# Mutating a nanobody against chloramphenicol acetyltransferase

The target was chloramphenicol acetyltransferase from Desulfovibrionaceae.

Target sequence: MKTLDLHDWPRKSLYDYFRTLPSPHFSLTADVDVTALITKAKPRGIAPFSAVLYAVMRAANRIPEFRQRLDGPDVVEFDTVHPAPTVPIDGDRFAFCYFDYADRWPDFDHACARAIETGKQQTELKDDAAHRLDLVFTTCLPWLHFTSMHHPVQGPDDSFPRVAWGKFTEQNGRWTMPVNLQVHHALADGLHAGRFYQYMQETLDGFE

Starting nanobody (VHH), numbered sequentially along the chain: EVQLVESGGGLVQAGGSLRLSCVASGITLDDGDMAWYRQPPGNERDWVATIWYDLKIYADSVKGRFTVSRDNAKNTLYLQMNSLEPEDTATYYCWDNDYRIWGQGTLVTVSS

Modelled complex:
Amino acid sequence: MKTLDLHDWPRKSLYDYFRTLPSPHFSLTADVDVTALITKAKPRGIAPFSAVLYAVMRAANRIPEFRQRLDGPDVVEFDTVHPAPTVPIDGDRFAFCYFDYADRWPDFDHACARAIETGKQQTELKDDAAHRLDLVFTTCLPWLHFTSMHHPVQGPDDSFPRVAWGKFTEQNGRWTMPVNLQVHHALADGLHAGRFYQYMQETLDGFE
Amino acid sequence: EVQLVESGGGLVQAGGSLRLSCVASGITLDDGDMAWYRQPPGNERDWVATIWYDLKIYADSVKGRFTVSRDNAKNTLYLQMNSLEPEDTATYYCWDNDYRIWGQGTLVTVSS
């Protein structure tokens, strides 16, 4: 983790502007192609949840702006950011689930499966990650091919990237899912969001 | 104790149908990531079908003939197998990917 020197930071004027806004977040939703995942991963037994989460987290870790966080008056940048998905538990509730990012797919898949197993055994909602800044929060809405969404945030200084993905749908042999990305505009722009979708697609196509 | 127990296997003539069941105990299946696998005699274990929420995906060799489903009230995963072929002969296993556990398997034999 390093603290950025804001004095000579090229984004300083944009940063100052967006820090004055009460709702400085922007949210994008676009379809992502999962045809390779569905048609090539099926014989190999690759779990859809783990594969999509891996694509999200690999993309987020390749984008320095998605590893940056507001920390009071400072901007810090982490070397690695880690997944914090929610998982469903009994009673139409969910549990927080987080684990360390691993760059190699087999290691990521293993860690993800263990975290899901542990998270599903929880009997109540716990917020064990309340003090961490190095997380990316994710949500899966597997029953809905949504066209738009907006994530709740804790306030204008909440700088966590948030990602959601939805239902896989097929048309003419092509599978897609909606992916929503919400980020703090003081730290990131549409260019960084475009890179996120590009990098996700590269990883998902790599399951061929 | 967490267990998955398959049943419904047996001997069937080609063109026939069987329904396999996998009953879970010690865990709740709900919308979790569940799958069916099969191991033909003398071969590796092959993926057959996956269910996750309402997503259902199938191996090409069974698509259109097999249907995966679950009944959350009975904590049971099903595999409906229609138009069975001798190549479908295998021990069928249920797999819970969230808990990383296997059932003990149920043998299906399809005779010509």

Every structure and change in binding below came from prediction, not measurement.

## Round 1: R100M

The R100M variant's predicted grip on the target was far looser than the starting design's. In the binder's CDR3, R100 had formed a salt bridge with target D109 and rested against target A113. Methionine kept a long side chain but dropped the positive charge, and the variant could not be placed reliably, suggesting that the charge pair mattered. The starting design remained the incumbent.

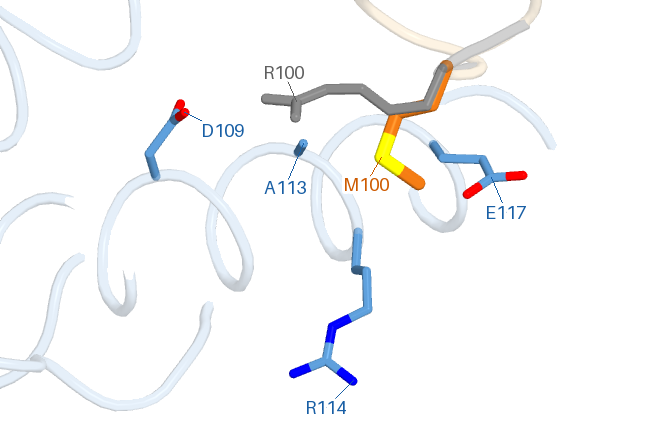
R100M overlaid on the earlier pose, with the old side chain gray, the new one orange, and target D109, A113, R114 and E117 blue. Dashes in these pictures mark polar contacts in a single prediction; a bond that most other predictions lack is treated as absent in the text.

## Round 2: T28V

Per the model, binding after T28V moved neither up nor down relative to the incumbent. T28 in CDR1 had only grazed target D90, and valine, similar in size but lacking the hydroxyl, made no lasting contact. The position seemed peripheral, and the mutation was dropped.

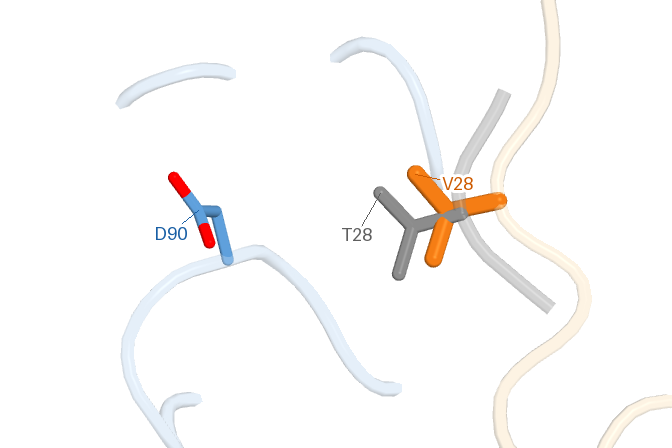
T28V shown with target D90.

## Round 3: W52L

Computationally, the binder carrying W52L bound far less favorably than the incumbent. W52 in CDR2 had lain against target P48, F49, C140 and P142, a largely nonpolar patch. With leucine, no dependable binding mode emerged. Hydrophobicity alone was apparently insufficient, perhaps because leucine could not cover the same surface as the broad indole ring.

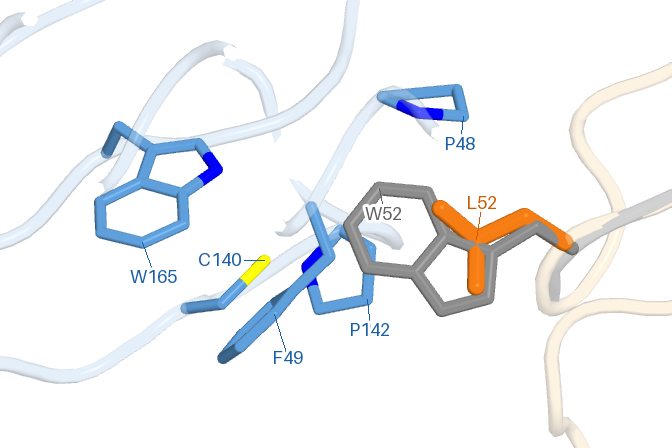
W52L overlaid on the earlier pose, with target P48, F49, C140, P142 and W165.

## Round 4: I57L

The modelled interface after I57L was plausibly as stable as before. I57 in CDR2 had contacted target I38 and K42, whereas leucine kept I38 and traded K42 for target W175. One aliphatic side chain seemed to serve about as well as the other, and isoleucine stayed.

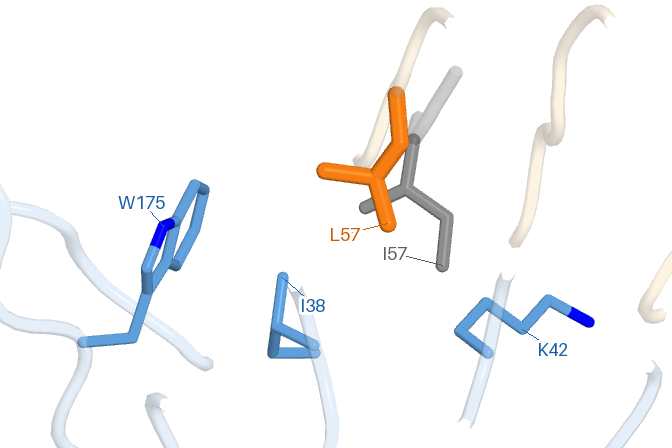
I57L with target I38, K42 and W175.

## Round 5: D54W

The D54W variant was predicted to grip the target more loosely than the incumbent. D54 in CDR2 had formed a salt bridge with target K167, and the tryptophan variant had no trustworthy pose. Either the lost charge or the added bulk could have been responsible.

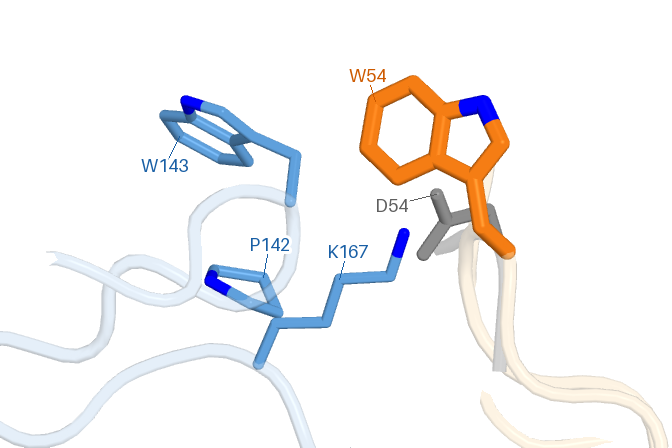
D54W with target P142, W143 and K167.

## Round 6: D33F and I57T

Per the model, binding after D33F and I57T moved sharply downward. D33 in CDR1 had lightly touched target A47 and P48, while I57 had leaned on target I38 and K42. The pair replaced a small acid with a large ring and made a hydrophobic contact residue smaller and more polar. No reliable complex resulted, and neither mutation could be blamed individually.

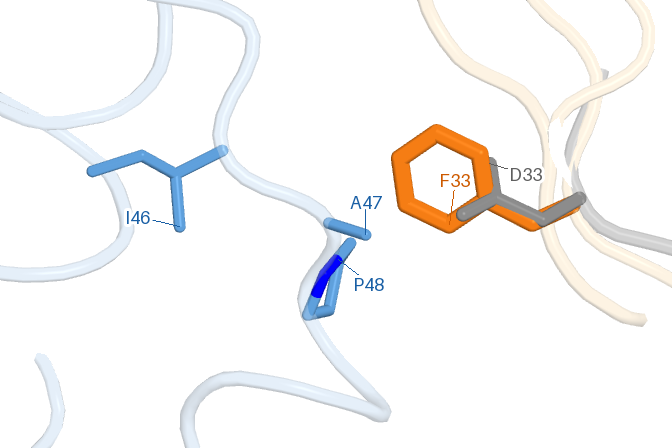
D33F overlaid on the earlier pose, with target I46, A47 and P48.

## Round 7: D98T

Computationally, the binder carrying D98T bound more favorably than the incumbent. D98 in CDR3 had sat against target I116 and K120, forming a salt bridge with the lysine. Threonine only brushed target A113, R114 and I116, so the contacts did not explain the gain. Possibly a neutral side chain was cheaper to shield from water beside this helix. The D98T variant became the incumbent.

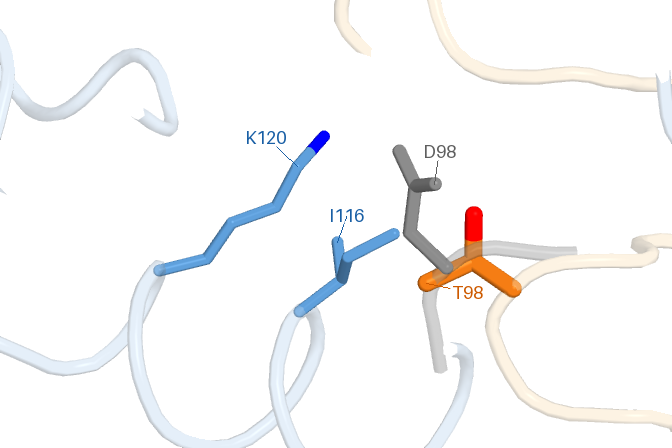
D98T with target I116 and K120.

## Round 8: R100G

After R100G, the modelled interface was plausibly much less stable than the new incumbent's. Binder R100 had still been paired with target D109, and glycine held no consistent contact. Glycine might also have loosened the loop, but methionine had fared badly too, making the lost salt bridge the simplest shared explanation.

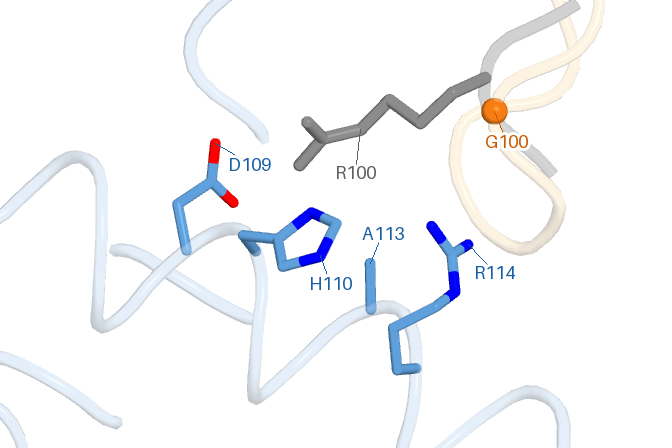
R100G with target D109, H110, A113 and R114.

## Round 9: Y53R

The Y53R variant's computed grip was far looser than the incumbent's. Y53 in CDR2 had nestled against target P142 and W143, the kind of ring surfaces that suit an aromatic partner. The arginine variant found no convincing pose, probably because a flexible, charged side chain was a poor substitute there.

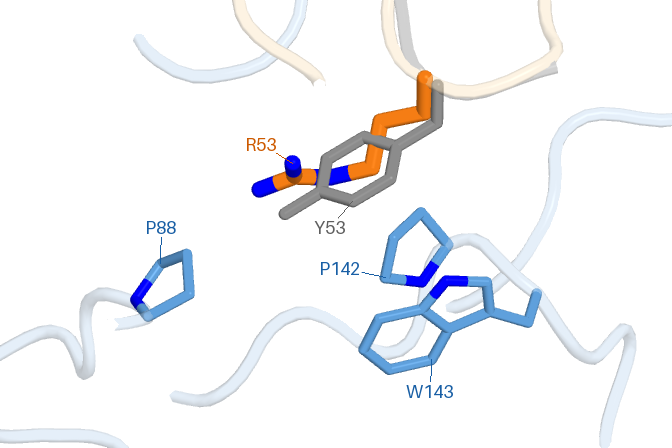
Y53R overlaid on the earlier pose, with target P88, P142 and W143.

## Round 10: T50S

Per the model, binding after T50S moved upward. Both threonine and serine at this CDR2 position lay against target K42. The difference appeared in CDR3, where binder N97 gained a hydrogen bond to the backbone of target G45. Removing a methyl group may have let the binder settle better against that loop. T50S was carried forward alongside D98T.

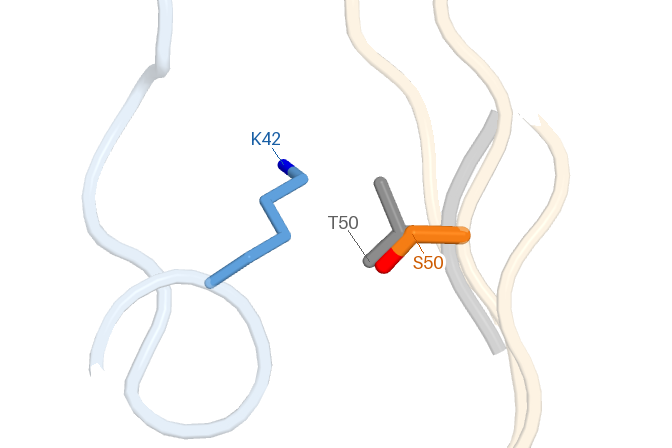
T50S with target K42.

## Round 11: D30P and D54Y

Computationally, the binder carrying D30P and D54Y bound far less favorably than the incumbent. D30 in CDR1 had skimmed target K120, and proline made no persistent contact. D54 by then only grazed target K167, while tyrosine reached target W143.

Proline might have distorted CDR1, or position 54 might have tolerated large rings poorly, as D54W had hinted. This round could not separate the two.

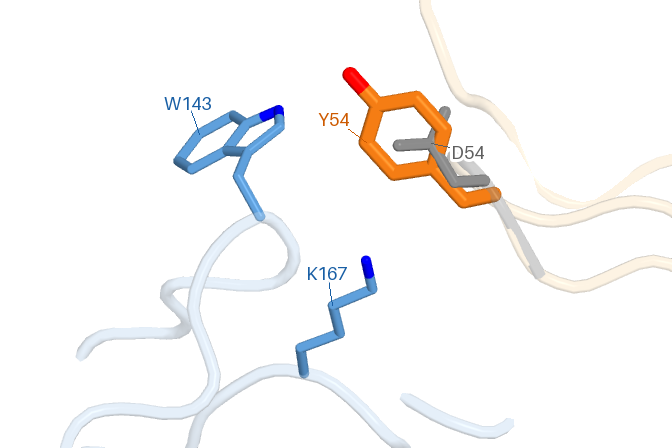
D54Y with target W143 and K167.

## Round 12: W52P and I57L

The predicted interface after W52P and I57L was plausibly much less stable. W52 had covered target P48, F49, C140 and F168, and I57 had met target I38 and K42. The variant could not be positioned with confidence. Since I57L alone had been neutral earlier, suspicion fell on W52P, which removed the indole and constrained the CDR2 backbone.

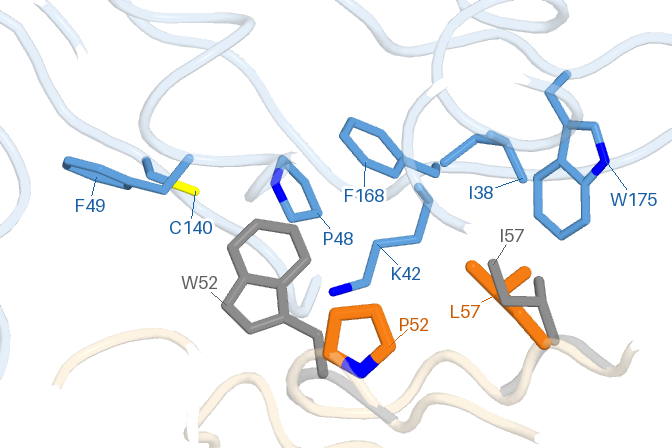
W52P and I57L overlaid on the earlier pose, with target I38, K42, P48, F49, C140, F168 and W175.

## Round 13: Y53R and Y99T

With Y53R and Y99T, the expected grip was far looser than before. Y53 had rested on target P142 and W143, and Y99 in CDR3 on target E117. With both rings gone, no credible pose remained. Y53R had been very damaging alone, so this said little about Y99T.

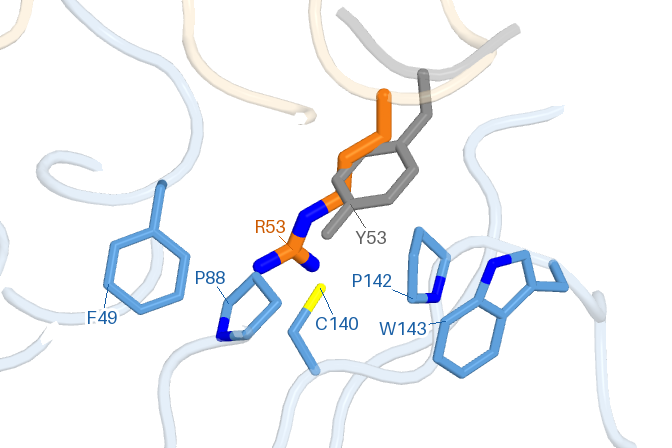
Y53R with target F49, P88, C140, P142 and W143.

## Round 14: W52L

Per the model, binding after W52L, now combined with T50S and D98T, moved steeply downward. The tryptophan had spanned target P48, F49, C140 and F168, and leucine again left the binding mode unresolved. The gains elsewhere had apparently not relieved the need for a large ring on this patch.

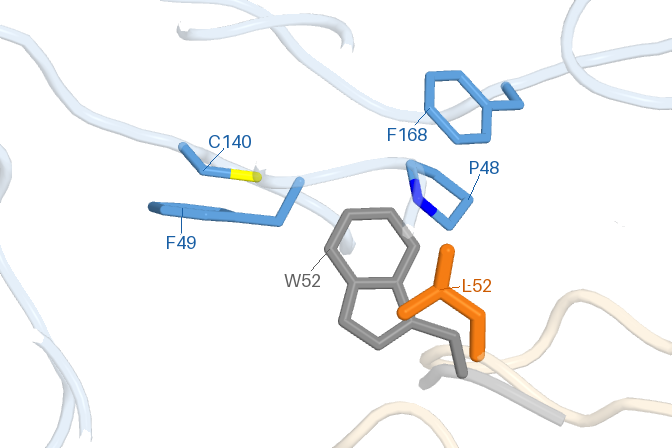
W52L with target P48, F49, C140 and F168.

## Round 15: N97E

Computationally, the binder carrying N97E bound comparably to the incumbent. Asparagine's hydrogen bond to the target G45 backbone gave way to contact between glutamate and target A47. Meanwhile, binder D30 gained a salt bridge with target K120, and binder S50 lost its packing against target K42. These changes may have cancelled out, and N97E was not kept.

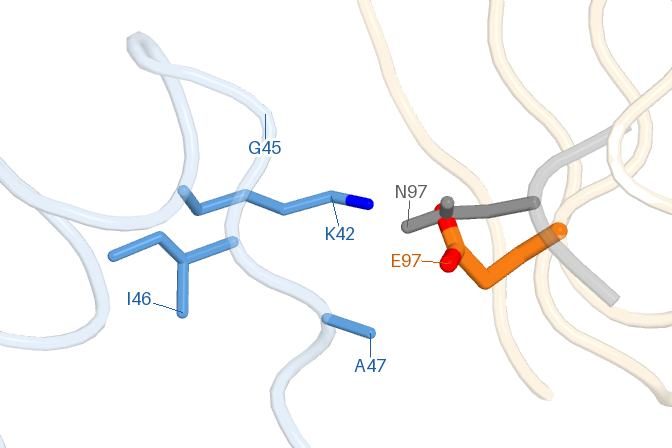
N97E with target K42, G45, I46 and A47.

## Round 16: L55S and N97Y

After L55S and N97Y, the modelled interface was plausibly much more stable. L55 in CDR2 had packed against target F168 and W175, whereas serine only brushed target P142 and K167. In place of asparagine's bond to target G45, Y97 hydrogen-bonded to the target K42 backbone and lay across K42, G45, I46 and A47.

The binder's framework joined in, with Y37 resting on target P43 and hydrogen-bonding to the backbones of K42 and P43. Packing was lost between binder S50 and target K42, binder W52 and target P48, and binder I57 and target I38.

Tyrosine, offering both a flat ring and a hydroxyl, seemed well suited to this helix end and its adjoining loop. However, shrinking residue 55 might have allowed the shift, and neither mutation was tried alone. Both entered the incumbent.

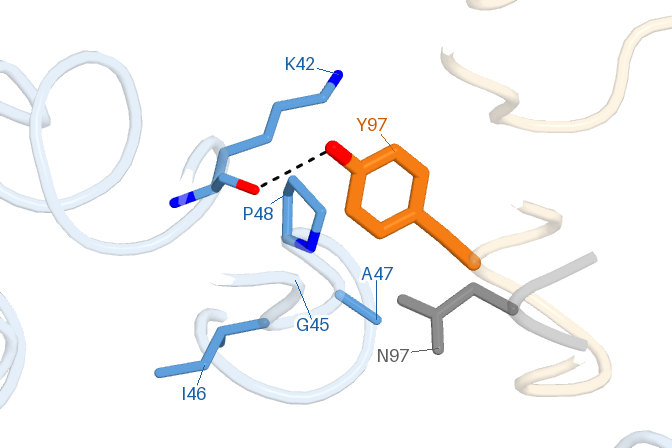
N97Y with target K42, G45, I46, A47 and P48.

## Round 17: W95Y

The W95Y variant's predicted grip was no tighter or looser than before. Either ring at this CDR3 position only skimmed target G45. Hydrogen bonds appeared from binder S50 to target K42 and from binder R100 to the target's own S50, but binder D30 came near the like-charged target D90, perhaps offsetting them. W95 stayed.

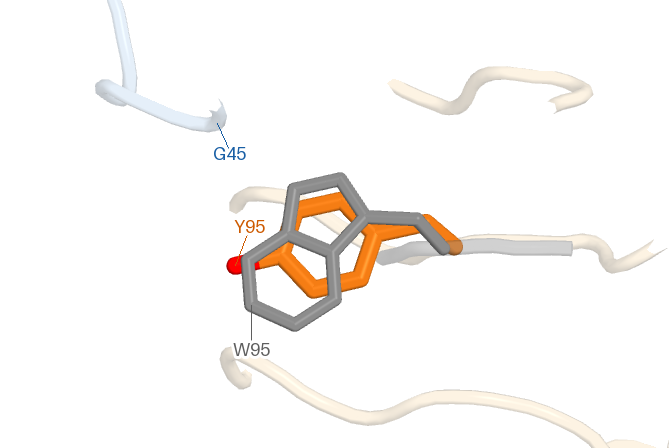
W95Y with target G45.

## Round 18: D33W

Per the model, binding after D33W moved sharply downward. In the incumbent, D33 had formed a salt bridge with target K42. Tryptophan instead pressed against target K42, P48 and F168, while binder Y97 picked up target P48 and binder W52 lost target C140. The added packing apparently could not make up for losing the charge pair and disturbing W52.

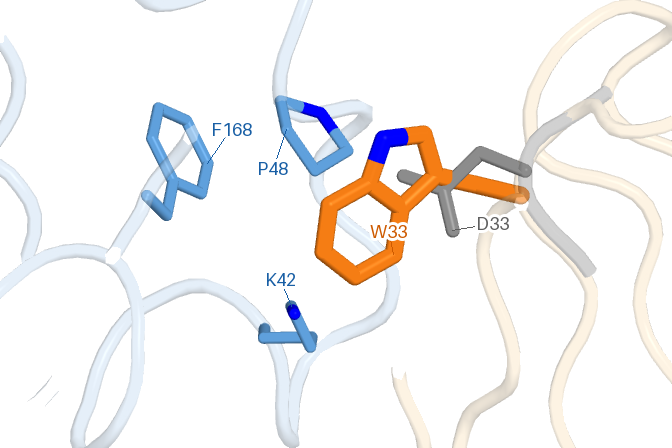
D33W with target K42, P48 and F168.

## The final design and what the target favored

The best design carried T50S, L55S, N97Y and D98T. It was predicted to bind far better than the start, with a confidently modelled interface.

Final sequence: EVQLVESGGGLVQAGGSLRLSCVASGITLDDGDMAWYRQPPGNERDWVASIWYDSKIYADSVKGRFTVSRDNAKNTLYLQMNSLEPEDTATYYCWDYTYRIWGQGTLVTVSS

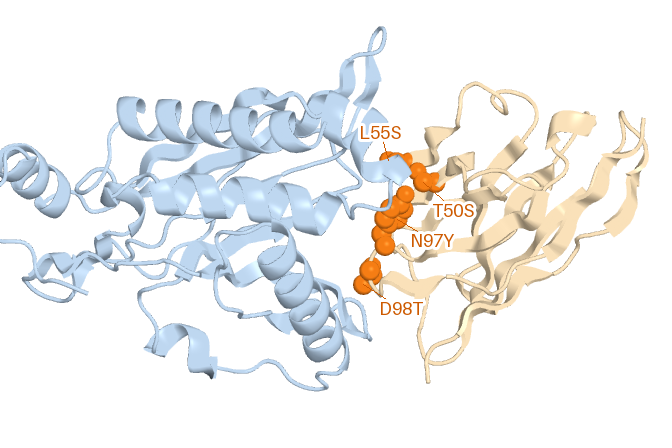
The final complex, with the target pale blue, the binder pale orange and the side chains that differ from the start as orange spheres.

The predictions favored large aromatics in CDR2, with W52 on target F49, C140, P142 and F168, and Y53 on target P142 and W143. They also favored arginine at binder position 100 opposite target D109, and aspartate over a bulky ring at 33 opposite target K42. Not every salt bridge earned its place, since neutral threonine beat aspartate at 98.

Along target K42 to A47, the favored arrangement combined packing with backbone hydrogen bonds from binder Y97 and Y37, supported by framework W47 on target P43. Small serines accompanied it at binder positions 50 and 55, the latter tested only together with Y97. Binder I57 on target W175 and Y99 on target E117 completed the interface. Conservative swaps at 28, 57 and 95 made little difference.

The predictions argued against removing the rings at binder positions 52 and 53, losing the positive charge at 100, or putting bulky aromatics at 33 or 54, even where they offered new packing.